The target was the YlbF family regulator of Staphylococcus aureus: MDTIKTYQQIEAQIHQNQTIKTKMDMLKKHQKQAVNFQNYGKQNALEQSEHTIQSIEAEINTLPIVEQFQTSQYEANQLLKMFVSTMETRLNDHNKAKHSD

The starting binder was a nanobody, numbered sequentially along its chain: EVQLVESGGGLVQAGGSLRLSCAASGFDISKRVMTWYRQAPGKEREWVAAIFASGSTSYADSVKGRFTISRDNSKNTVYLQMNSLKPEDTAVYYCNVQRGFFFSGREDYWGQGTQVTVSS

A model of the two together, with the target as the first chain:
């Protein structure tokens, strides 16, 4: 429960972070450029756009708030999967499935 | 140009140890979240461990205290040390790098996987 609340708090901070918004806008701009270069067969320009895109993605991944978000996301997803698995086990105990599915 | 190549899998007795390697090319692992996942037959792929750009680590509950993720930035390689192996650890282990963060809409890069089989 605290894990889910922590995830939600960090998610809200991410959505209000101006540095992230700026980098996401730059990323989208370069992604659109890459599609144009691909459509016009500009292979050298396309490759350069892909390197720029990777650099922007790396910059985003090094932001402290993004690392906190990714950590909380992994932990929250693990907790949710454990909860669903527990519920499925209780249902299966009643019905005892005959087939692997 | 991004490539991830896992190695180090094999057959091991329960209680044994293995060390997996993930050699990366086309990007700098020190700037990215590097992750191990595993998939057992008939099951969904499950998260195992992550190492963040800062060097911080996080683990799934099922492997805490037994598995250690680490990296050597000079070799651009991520490792998974697996100790006290159990038959339920049997799976194909995959190395993963995220593109951006989860809601960016770009697909992650995955390795081809390495088989780990733990006999009882």

All structures and binding effects reported here, however plausible, were computed rather than measured.

## Mutant 1

The first mutant combined R32F and V33F in CDR1 with R99N and F102V in CDR3. Both arginines had formed salt bridges with target Glu57, while Val33 and Phe102 met target Tyr74 and Gln73, respectively. Predicted affinity fell sharply, and the starting design remained the incumbent. No reliable pose emerged, possibly because Glu57 lost its charged partners.

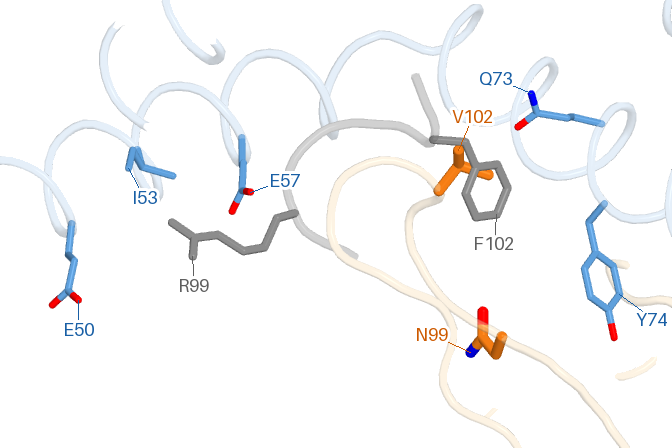
F102V and R99N near target Glu57 and Gln73, with old side chains gray, new ones orange and target residues blue. In every panel, a dashed line is a polar contact in that particular model; the discussion ignores those that don't recur across predictions.

## Mutant 2

S54F replaced a CDR2 hydrogen bond donor to target Glu67, G100S a glycine grazing target Glu57 and Asn61, and R106E an arginine paired with target Glu50 and Glu57. The calculation disfavored the combination. Its placement was uncertain, although a glutamate facing acidic residues could plausibly have been repelled.

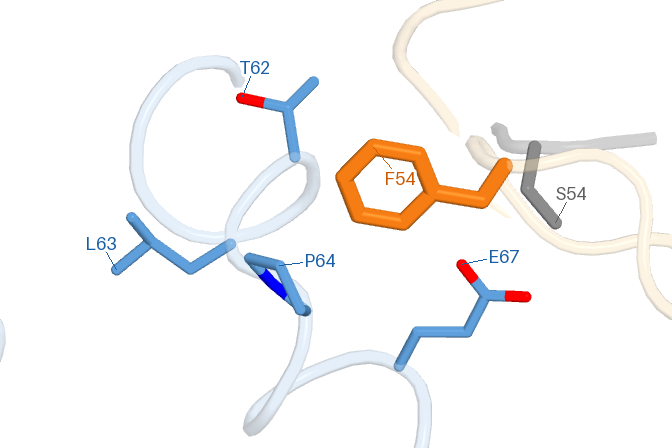
S54F beside target Pro64 and Glu67.

## Mutant 3

R106Y alone replaced the same arginine, which also lay against target Ile53. The edit was predicted to improve binding and was carried forward. Tyr106 rested on target Gln31 and Ile53, and binder Phe102 displaced Phe103 at target Ile14. Packing and loop rearrangement apparently outweighed the lost salt bridges.

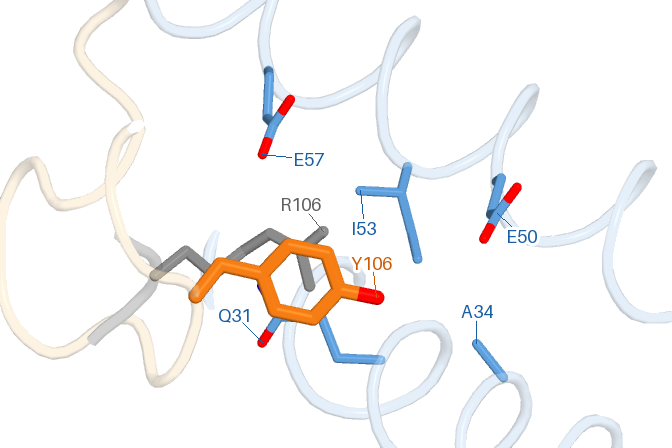
R106Y among target Gln31, Glu50, Ile53 and Glu57.

## Mutant 4

F52W, F103L and S104V came next. Phe52 had covered target Glu67, Gln70, Thr71 and Tyr74, whereas Phe103 and Ser104 only brushed target Met24 and Gln31. Predicted affinity dropped far below the incumbent's. Tryptophan may have been too bulky, but no dependable pose was available to show this.

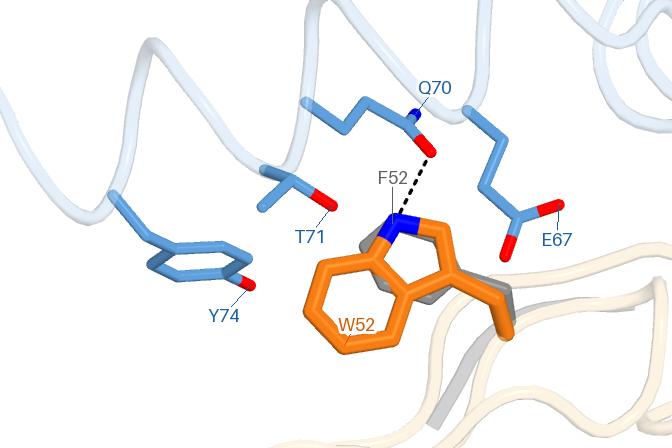
F52W against target Glu67, Gln70, Thr71 and Tyr74.

## Mutant 5

F52L and F102L replaced that same CDR2 ring and another lying against target Ile14, Met24, Val66 and Phe69. The pair was predicted to impair binding and was discarded. Leu52 retained only target Glu67, and Leu102 only target Phe69, suggesting that at least one ring had supplied useful surface.

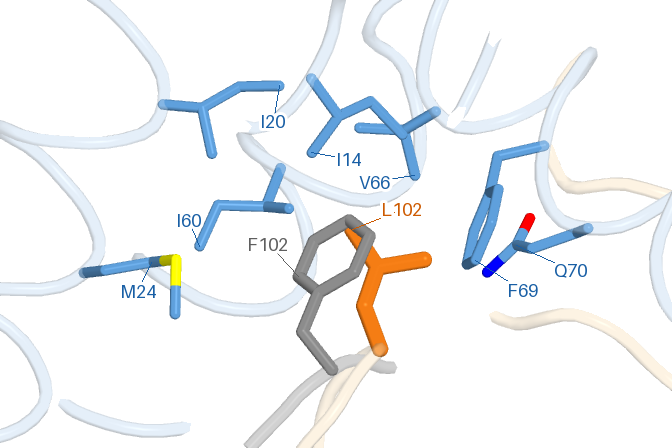
F102L near target Ile14, Met24, Val66 and Phe69.

## Mutant 6

F102V shortened the same CDR3 side chain, alongside K31R and T35Q. Lys31 had contacted target Ala58 and Asn61, and Thr35 had hydrogen-bonded to target Tyr74. Predicted affinity was essentially unchanged, so the incumbent stayed. Arg31 kept Ala58, Gln35 added packing to the Tyr74 bond, and Val102 touched only target Phe69. This tolerance made position 52 the likelier cause of the preceding loss.

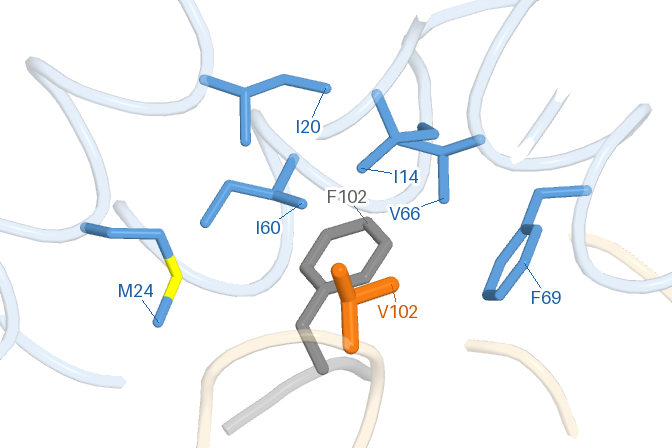
F102V near target Ile14, Met24 and Phe69.

## Mutant 7

R32Y replaced a salt bridge partner of target Glu57. V33W and S104I enlarged residues that had only skimmed the target, near Asn61, Gln70 and Tyr74 and near Gln31, respectively. The calculation favored this mutant, which became the incumbent. Tyr32 hydrogen-bonded to Glu57, Trp33 covered target Asn61, Val66 and Gln70, and Ile104 reached target Met24, Leu27 and Lys28. Together they probably filled underused space.

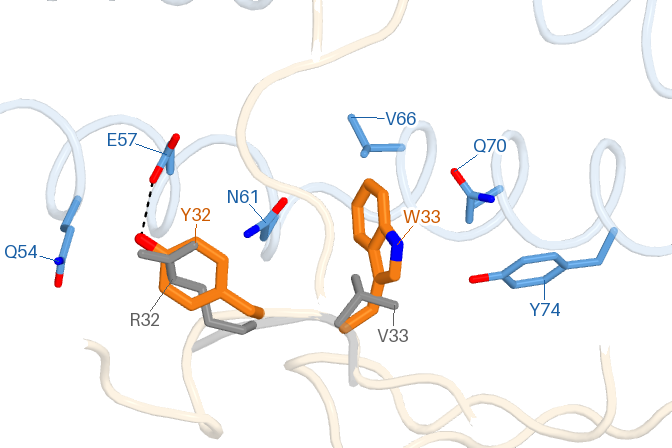
V33W and R32Y beside target Glu57, Asn61, Val66 and Gln70.

## Mutant 8

Y32K and W33Y altered the new CDR1 aromatics, which spanned target Glu57, Asn61, Val66 and Gln70. They were predicted to impair binding severely and were dropped. The complex could not be modelled confidently, but restored positive charge apparently did not compensate for reduced aromatic surface.

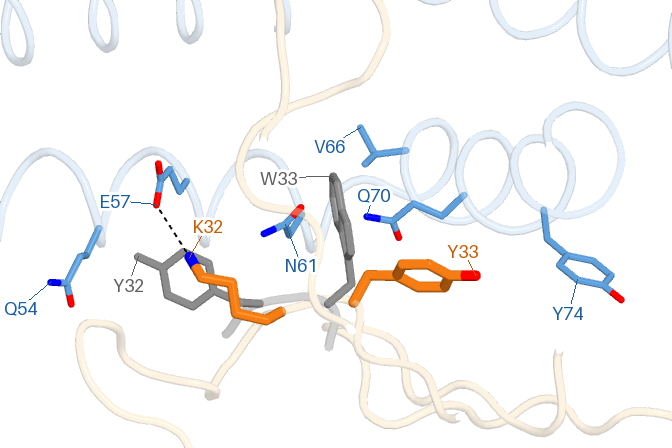
W33Y and Y32K near target Glu57, Asn61 and Gln70.

## Mutant 9

F102Y added a hydroxyl to a ring now resting only on target Phe69. The calculation was indifferent, leaving the incumbent in place. Tyr102 kept Phe69 and hydrogen-bonded to target Glu11, a gain perhaps offset by the cost of stripping water from polar groups.

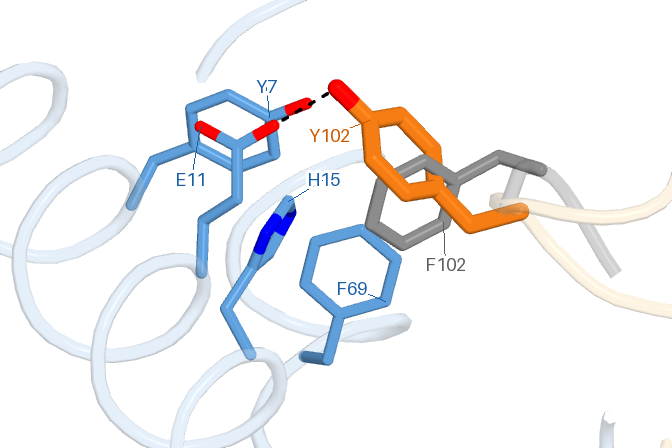
F102Y with target Glu11, His15 and Phe69.

## Mutant 10

F102Y returned with K31S, Y106S and E107G. Phe102 had touched target Phe69, and Lys31 target Ala58 and Asn61; Tyr106 and Glu107 had no persistent contacts by this stage. Predicted affinity rose, and all four edits were retained. Ser31 preserved the lysine's contacts, Tyr102 hydrogen-bonded to target Glu11 and His15, and the Gly105 backbone bonded to target Gln31. Since F102Y alone had been neutral, the smaller residues may have helped the loop settle.

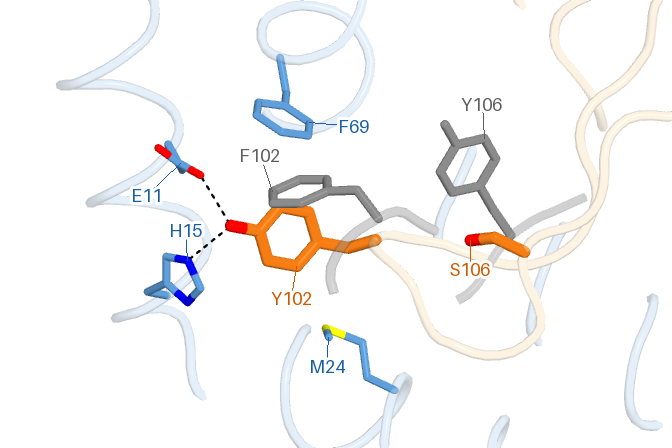
F102Y and Y106S, with target Glu11, His15, Met24 and Phe69.

## Mutant 11

D28N, Y32W and I104L changed a residue barely reaching target Gln54, the tyrosine bonded to target Glu57, and the isoleucine on target Met24, Leu27 and Lys28. The calculation strongly disfavored them. Asn28 and Leu104 made no lasting contact, and Trp32 merely grazed target Asn61, suggesting that side-chain shape mattered beyond general chemistry.

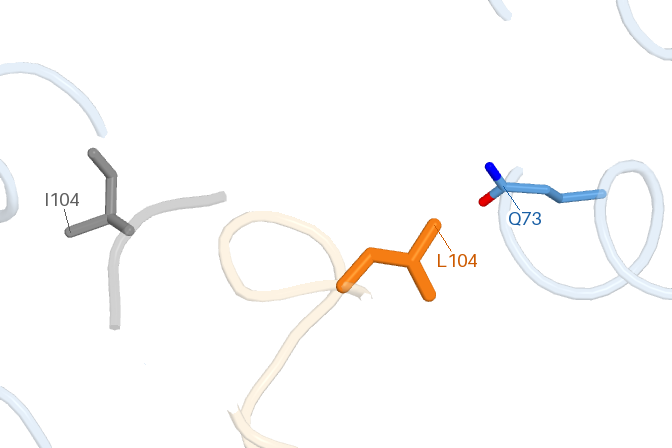
I104L near target Gln73, with the old binder superposed on the new pose.

## Mutant 12

Y59I, G100P and I104T followed. Tyr59 had no stable contact, the Gly100 backbone bonded to target Glu57, and Ile104 occupied the patch around target Leu27. Predicted affinity fell, and the incumbent stood. Pro100, lacking an amide hydrogen, only leaned on Glu57, Thr104 moved to target Gln31, and Tyr102 lost its hydrogen bonds. CDR3 had probably been displaced.

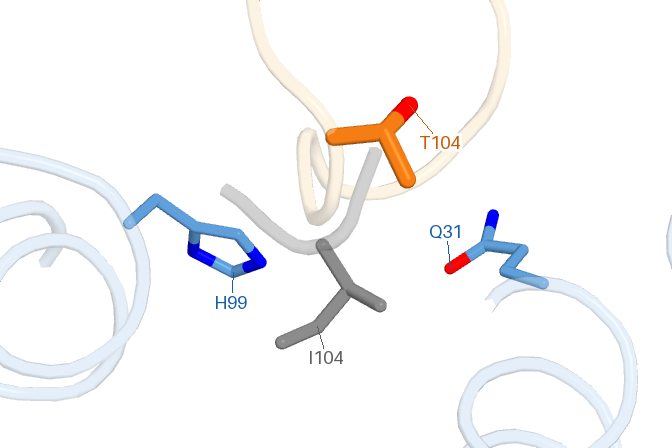
I104T with target Gln31 and His99, the old binder overlaid on the new pose.

## Mutant 13

Y32F, S54T and R99L altered the polar partners of target Glu57, Glu67 and the Glu50–Glu57 pair, respectively. A large loss of binding was predicted, and the edits were set aside. No convincing pose resulted; removing both a hydroxyl and a charge may have left Glu57 unsatisfied.

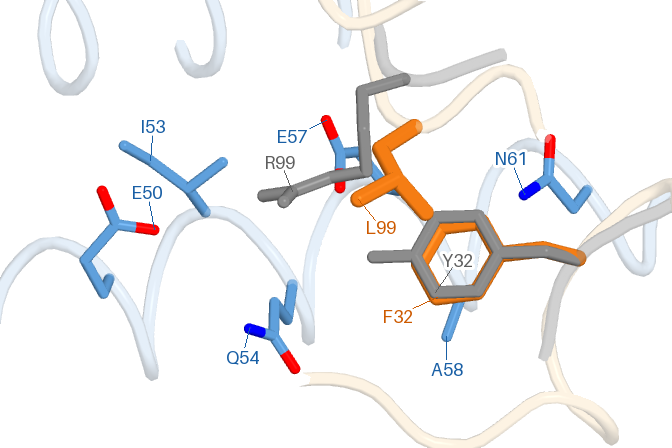
R99L and Y32F near target Glu50 and Glu57, with the mutant superposed on the earlier pose.

## Mutant 14

F27L and Y59H changed peripheral residues, Phe27 only brushing target Gln54, while F101V changed a ring set among target Ile14, Met24, Ile60 and Val66. This mutant was heavily disfavored by the calculation. Leu27 and His59 remained peripheral, but Val101 reached only Met24 and Ile60, and binder contacts with target Tyr74 were lost. An underfilled hydrophobic pocket seemed the likeliest cause.

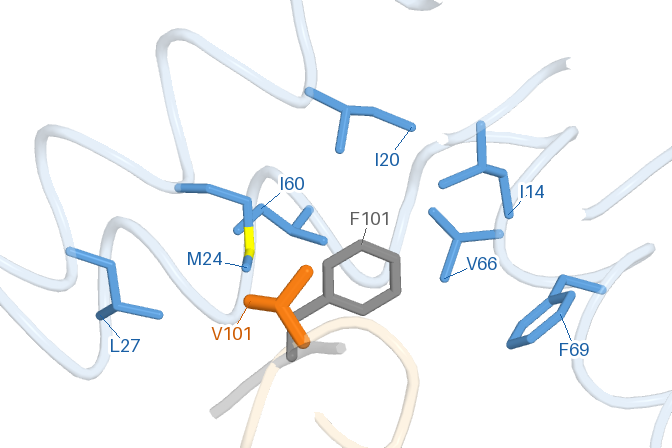
F101V among target Ile14, Met24, Ile60 and Val66.

## Mutant 15

F101Y and I104P altered the occupants of that pocket and the neighboring patch around target Leu27. Predicted affinity fell steeply, leaving the incumbent unchanged. Tyr101 shifted to target Phe69 and Gln73, and Pro104 disengaged. The pocket may have excluded a hydroxyl, or proline may have distorted the loop.

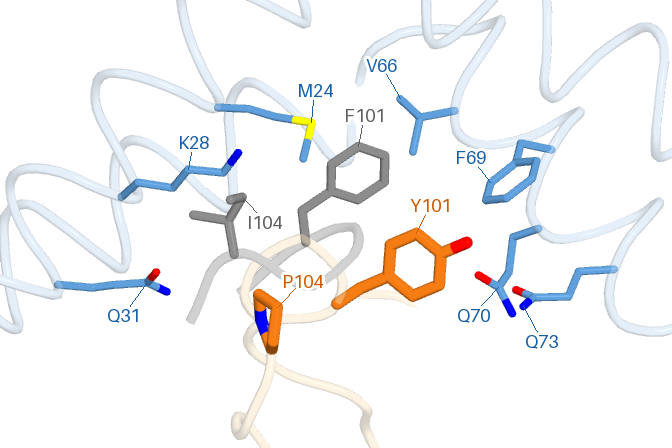
F101Y and I104P near target Met24, Lys28, Phe69 and Gln73.

## Mutant 16

I29F replaced a CDR1 residue without steady target contact, and S58V a CDR2 serine just reaching target Thr71. The pair was predicted to improve binding and was kept. Val58 packed against target Thr71 and Tyr74, plausibly extending the nonpolar interface. Phe29 made no regular contact, although an indirect contribution remained possible.

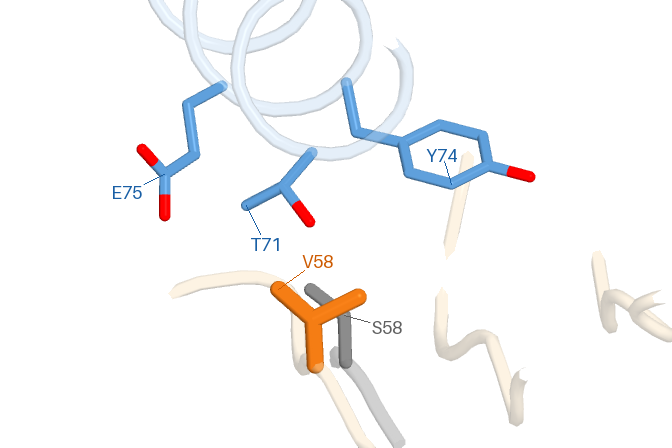
S58V beside target Thr71, Tyr74 and Glu75.

## Requirements of the target

Mutant 16 was the best design overall, with a confidently modelled interface and far higher predicted affinity than the start: EVQLVESGGGLVQAGGSLRLSCAASGFDFSSYWMTWYRQAPGKEREWVAAIFASGSTVYADSVKGRFTISRDNSKNTVYLQMNSLKPEDTAVYYCNVQRGFYFIGSGDYWGQGTQVTVSS

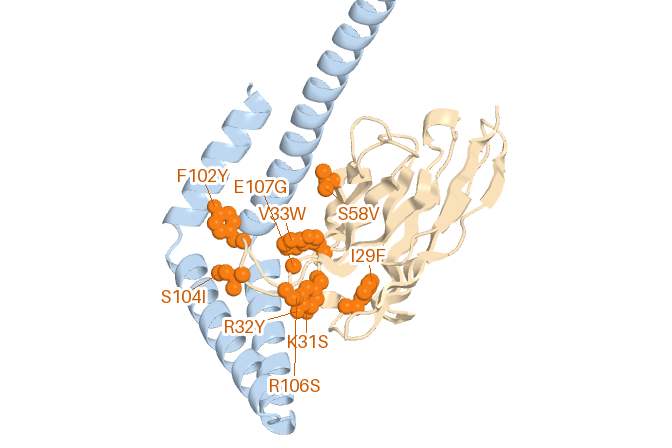
The final complex, with the target pale blue, the binder pale orange and side chains differing from the start as orange spheres.

The predictions favored hydrophobic anchors in CDR3: Phe101 among target Ile14, Met24, Ile60, Val66 and Phe69, and Ile104 on target Met24, Leu27 and Lys28. The helix carrying target Gln70 and Tyr74 suited Trp33, Phe52 and Val58. Its acidic residues suited hydrogen bond donors and positive charge, with Tyr32, Arg99 and the Gly100 backbone at target Glu57, and Ser54 at target Glu67. Binder positions 31, 102 and 106 were more permissive.

Although most edits were tested only in combination, the calculations argued against shrinking or hydroxylating Phe101, replacing Ile104, Phe52 or the CDR1 pair Tyr32 and Trp33, introducing proline into CDR3, and facing target Glu50 and Glu57 with negative charge or without Arg99.